The target is a DUF4279 domain-containing protein from Pseudomonadaceae.

Target sequence: MTSTVLVRLIVDTDSEKDMPATEVAAAVSRDFYHPEILDELIREVFNSALEKRYVAQISGLKKLKPEVGVSIRSDEGIRPSFHLSWETLCLISEAGAELDFDPYVF

Starting minibinder: RQLVIKHGGHRFVVSLDLDEATGLVDVRVYPWHNSDVPLVREIVPESELGRERIAELVERAYRVYLAQ

Every structure here is a prediction, and each effect reflects a computed assessment of the interface, not a measurement.

The first variant combined L3Q and E46K. The binder's first-strand Leu3 had rested against target Leu89, Ile92 and Ser93, and its helical Glu46 against target Trp86. Computed binding held level, and the starting design remained the incumbent. The binder docked differently, however, with Gln3 grazing target Thr22 and Glu23 and Lys46 making no lasting contact, so the tie said little about the original site.

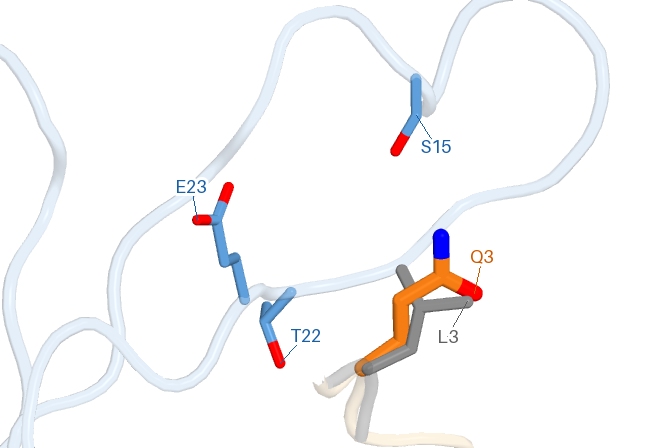
L3Q near target Ser15, Thr22 and Glu23, with the old binder laid onto the new pose (old side chain gray, new orange, target blue). Dashes in these pictures mark polar contacts in a single prediction; a bond that most other predictions lack is treated as absent in the text.

Q2T and H7Y changed the first strand, where Gln2 hydrogen-bonded through its backbone to target Ser93 and His7 touched target Pro103. Computed binding went up, making this the incumbent. Thr2 kept the backbone bond, while Tyr7 hydrogen-bonded to target Arg79 and met Phe82 and Phe101. A larger ring among aromatic neighbors plausibly helped, though neither mutation was tested alone.

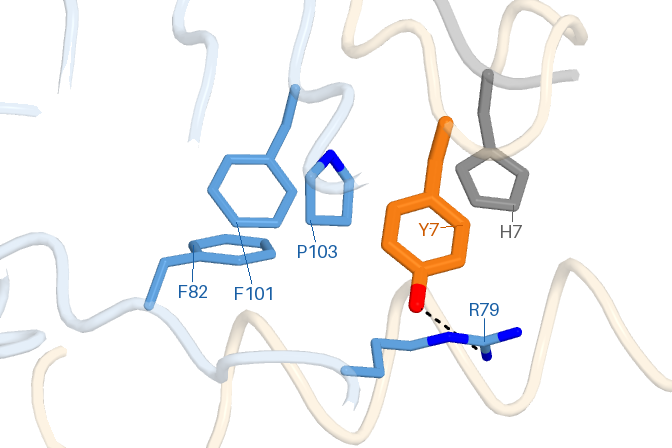
H7Y with target Arg79, Phe82, Phe101 and Pro103.

Next came R1E and E59S. Arg1 had lain on target Trp86 and Cys90; Glu59, in the helix, had no regular partner. The pair sent computed binding down. Glu1 kept those contacts and hydrogen-bonded to target Ser93, but binder Tyr7 lost target Phe101 and binder Ile54 lost target Phe82, which may have outweighed the new bond.

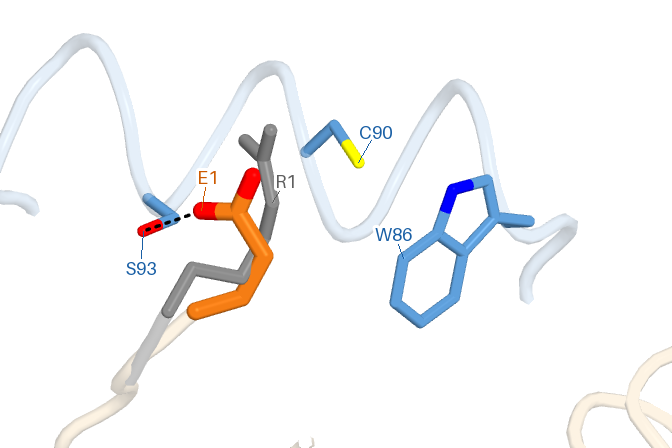
R1E with target Trp86, Cys90 and Ser93.

G8F, L18K and G50V altered a loop glycine clear of the target, a second-strand leucine on target Trp86, and a helix glycine skimming target His83 to Ser85. Computed binding went down. Phe8 reached target Arg79, Pro103 and Tyr104, Val50 met His83 and Ser85, and Lys18 stayed on Trp86. Putting a charge into that hydrophobic cluster, or stiffening the loop, may have cost more than the added contacts returned.

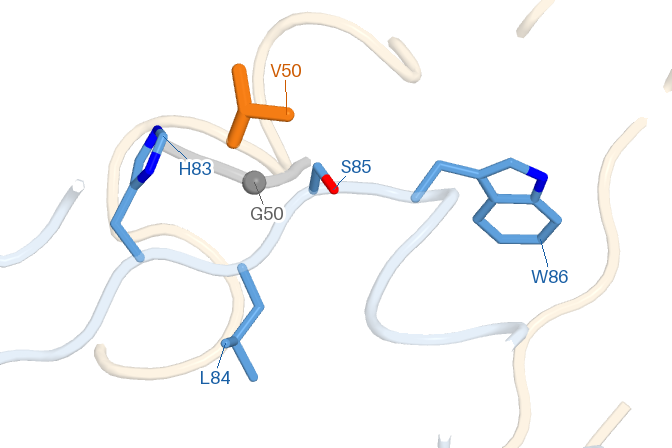
G50V with target His83, Leu84, Ser85 and Trp86.

W32Y, E52S and I54L followed. Trp32 sat in a loop off the interface, while in the helix Glu52 touched target His83 and Ile54 touched Phe82 and Leu84. With computed binding going up, this variant took over. Leu54 now spanned target Phe82 and Leu89, whereas Tyr32 and Ser52 only brushed the surface. Leucine's shape may fit better here, but the credit could not be divided.

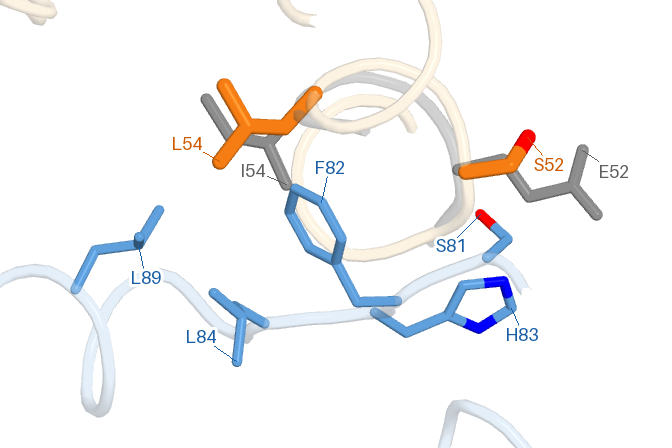
I54L and E52S with target Ser81, Phe82, His83, Leu84 and Leu89.

R1M and T2E replaced an arginine that lay on target Trp86 and Cys90, hydrogen-bonding to the latter's backbone, and a threonine whose backbone bonded to target Ser93. Up went computed binding, and both mutations were kept. Met1 covered target Trp86, Leu89, Cys90 and Ser93, and Glu2 preserved the backbone bond. A flexible, nonpolar side chain probably suits this largely hydrophobic helix face.

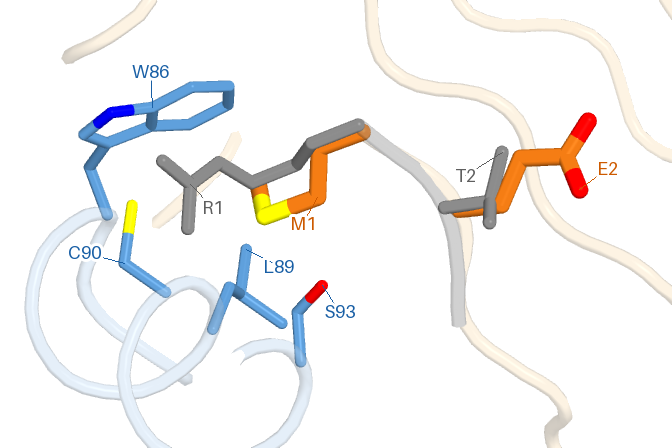
R1M and T2E with target Trp86, Leu89, Cys90 and Ser93.

Another variant carried V4N, V25L and E46T. Val4 had touched target Glu98 and paired backbones with Leu99; third-strand Val25 and helical Glu46 both met target Trp86. Computed binding went down sharply. Asn4 and Leu25 retained their contacts and only Thr46 drew back, too little to explain the drop. Asparagine's poor strand propensity may have contributed.

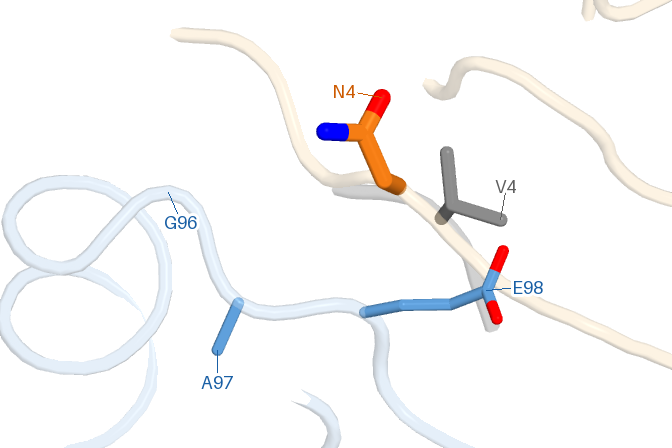
V4N with target Gly96, Ala97 and Glu98.

E46I and G50E both fell in the helix, where Glu46 touched target Trp86 and Gly50 shared a backbone hydrogen bond with target Leu84. This pair took computed binding up and became the incumbent. Ile46 offered the tryptophan a nonpolar surface. Glu50 kept the Leu84 bond, lay against target Ser85 and hydrogen-bonded to the Trp86 backbone. It probably capped the start of the target's helix, where exposed amides welcome a carboxylate.

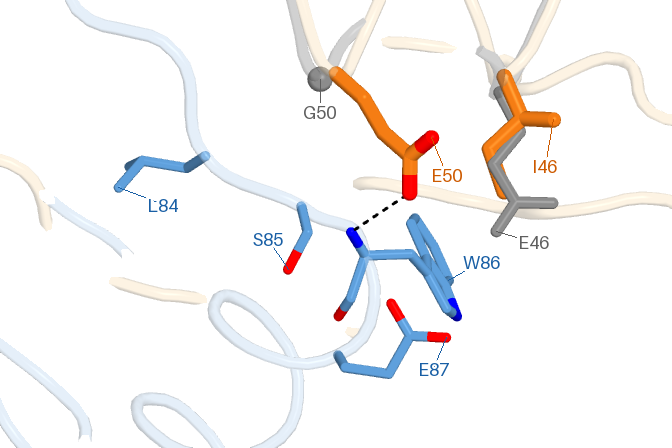
G50E and E46I with target Leu84, Ser85, Trp86 and Glu87.

I46D and E50G revisited those positions, replacing the isoleucine on target Trp86 and the glutamate reaching target Leu84 to Trp86. Computed binding went down as a result. Asp46 found no stable partner and Gly50 scarcely met the target, so the loss of packing and capping was the likely cause.

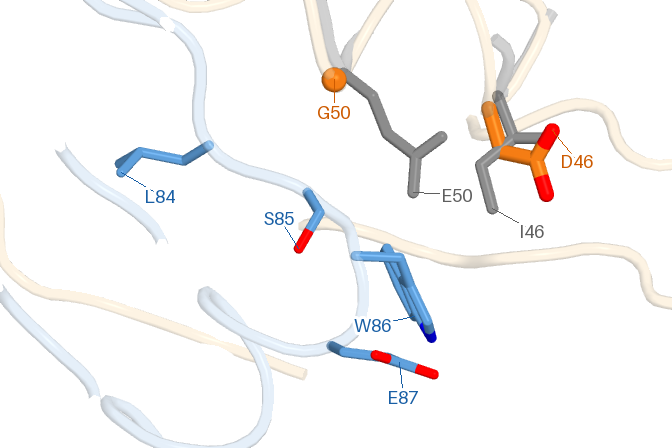
E50G and I46D with target Leu84, Ser85, Trp86 and Glu87.

E2Q, Y7H and E50G changed Glu2, backbone-bonded to target Ser93, Tyr7, resting on target Arg79 and Phe101, and the putative cap. Against the incumbent, computed binding went down. Gln2 kept its bond, but His7 lost hold of the target and Gly50 retained only the backbone link to target Leu84. Either loss could have been responsible.

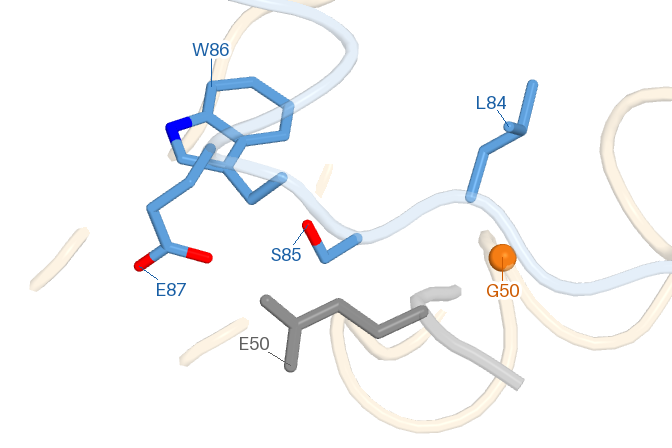
E50G with target Leu84, Ser85, Trp86 and Glu87.

In the variant with G8D, L18F and L54I, the outgoing glycine had grazed target Phe101, Leu18 had touched Trp86, and Leu54 had bridged Phe82 and Leu89. The trio brought computed binding down. Asp8 hydrogen-bonded to target Tyr104 and Phe18 stayed on Trp86, but Ile54 let go of Phe82. That gap, or losing the loop glycine, may have been the cost.

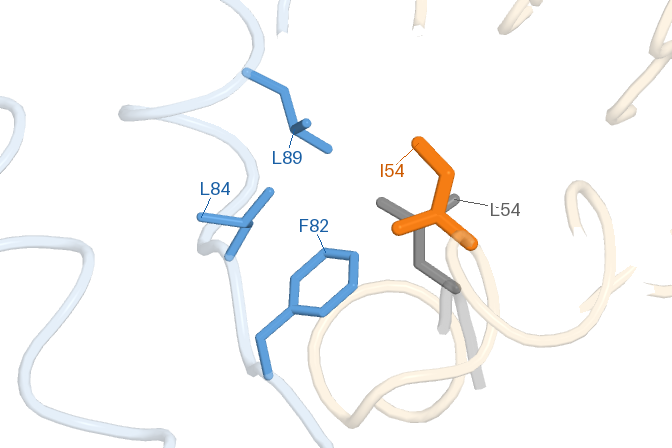
L54I with target Phe82, Leu84 and Leu89.

I5G and K6H lay in the first strand. Ile5 had rested on target Leu99, while Lys6 paired backbones with Leu99 and Phe101 and touched Asp100. Computed binding went down steeply. No reliable complex was predicted, perhaps because glycine both removed hydrophobic packing and loosened the strand that pairs with the target.

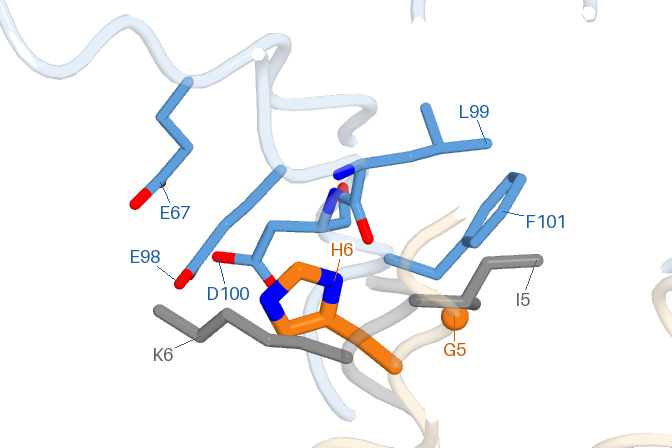
K6H and I5G laid onto the earlier pose, with target Glu67, Glu98, Leu99, Asp100 and Phe101.

L16D and E50K swapped out a second-strand leucine on target Trp86 and the glutamate bonded to that residue's backbone. Here computed binding went far down. Asp16 still met Trp86, while Lys50 touched only target Ser85. Both plausibly hurt, one by placing charge in a hydrophobic cluster, the other by bringing a positive group to the start of a helix.

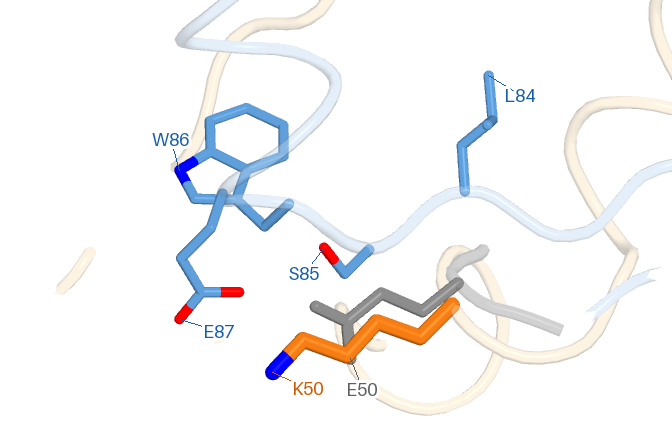
E50K with target Leu84, Ser85, Trp86 and Glu87.

L18F and L49I exchanged leucines that lay on target Trp86. They left computed binding essentially unchanged, and the incumbent stayed. Phe18 held the contact, while Ile49 withdrew to a light touch. The cluster seemed tolerant of these nonpolar swaps, making L18F a less likely cause of the earlier decline.

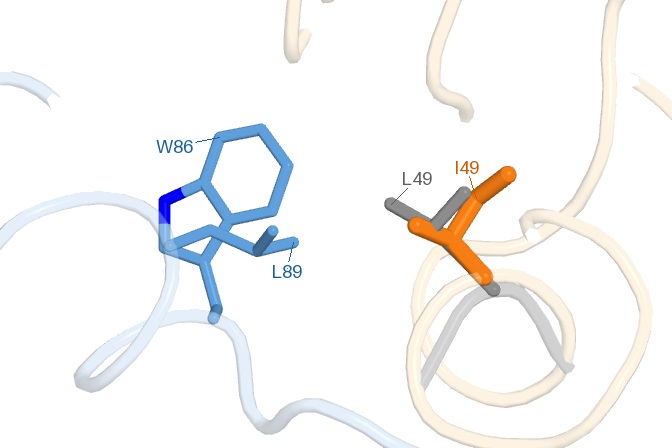
L49I with target Trp86 and Leu89.

M1R and E50G removed the methionine spread over the target's helix and the glutamate at that helix's start. Computed binding went down by a wide margin. Arg1 regained the hydrogen bond to target Cys90 but missed Leu89, and Gly50 hardly engaged. The fall exceeded those of the other E50G variants, suggesting that Met1 mattered too.

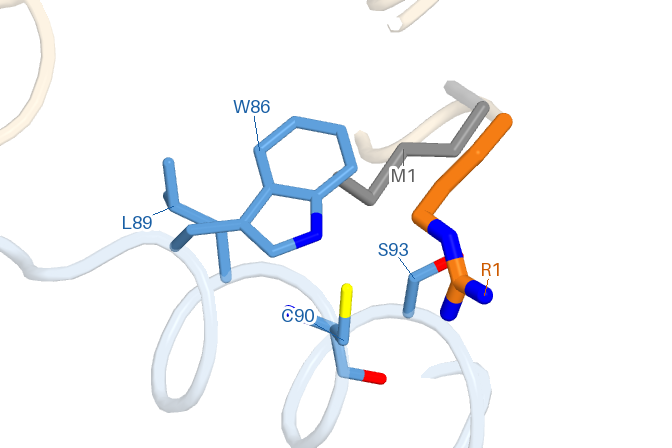
M1R with target Trp86, Leu89, Cys90 and Ser93.

I5M, K6Y and R11K involved Ile5 on target Leu99, the strand-pairing Lys6, and second-strand Arg11, which formed a salt bridge with target Glu98. Down went computed binding, and by a long way. The prediction gave no trustworthy arrangement from which to read contacts. As with I5G and K6H, disturbing the paired strand was a plausible cause.

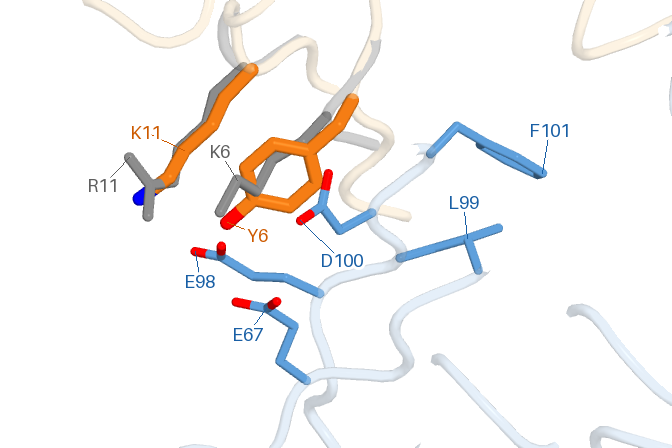
K6Y and R11K laid onto the earlier pose, with target Glu67, Glu98, Leu99, Asp100 and Phe101.

L3M and Y32L changed marginal residues: Leu3 now only skimmed target Leu89 and Ile92, and Tyr32 skimmed target Glu98. Computed binding stayed about where it was, and neither was adopted. Met3 settled on Leu89 and Leu32 lost touch, suggesting some latitude at both positions.

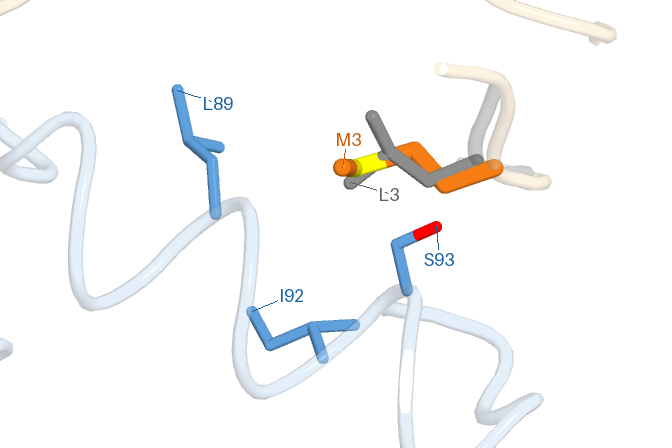
L3M with target Leu89, Ile92 and Ser93.

R11T, E50M and A55I replaced the arginine paired with target Glu98, the capping glutamate, and a helix alanine on target Phe82. Together they moved computed binding down. Met50 lay along target Leu84 to Trp86 and Ile55 added Phe101, but the salt bridge and the bond to the Trp86 backbone vanished. Extra nonpolar contact apparently could not replace them.

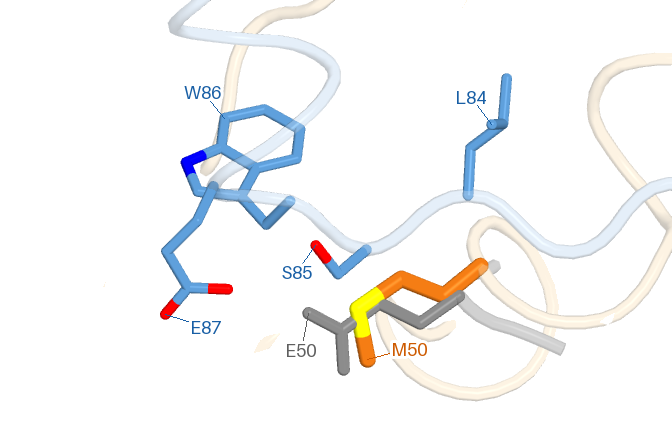
E50M with target Leu84, Ser85, Trp86 and Glu87.

The best design was the variant that introduced E46I and G50E, also carrying R1M, Q2E, H7Y, W32Y, E52S and I54L relative to the start. Its computed binding was far above the starting design's, and its interface was confidently predicted.

Final sequence: MELVIKYGGHRFVVSLDLDEATGLVDVRVYPYHNSDVPLVREIVPISELERSRLAELVERAYRVYLAQ

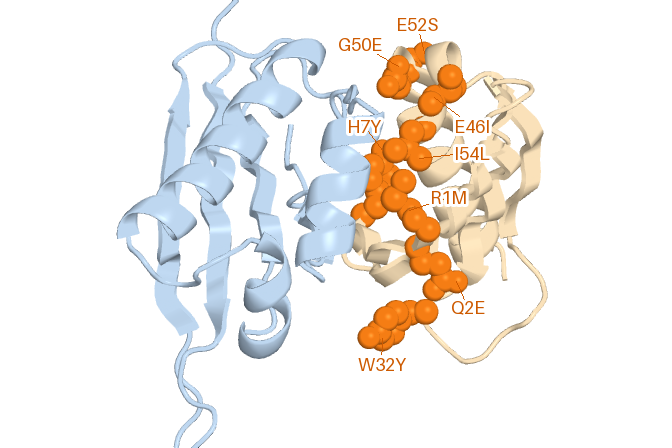
The final complex, target pale blue and binder pale orange, with side chains that differ from the start as orange spheres.

For this target, the predictions favor a binder strand of Val4, Ile5 and Lys6 paired with target Leu99 and Phe101, flanked by Tyr7 against target Arg79 and Phe101 and by Arg11 opposite target Glu98. They favor nonpolar side chains at binder positions 1, 16, 18, 25, 46 and 49 around target Trp86, leucine at 54 between target Phe82 and Leu89, and glutamate at 50 to meet the start of the target's helix. They disfavor disturbing the paired strand, putting charge at 16 or 18, and replacing Gly8 or Glu50. Since the mutations always came in groups, each of these preferences remains an inference.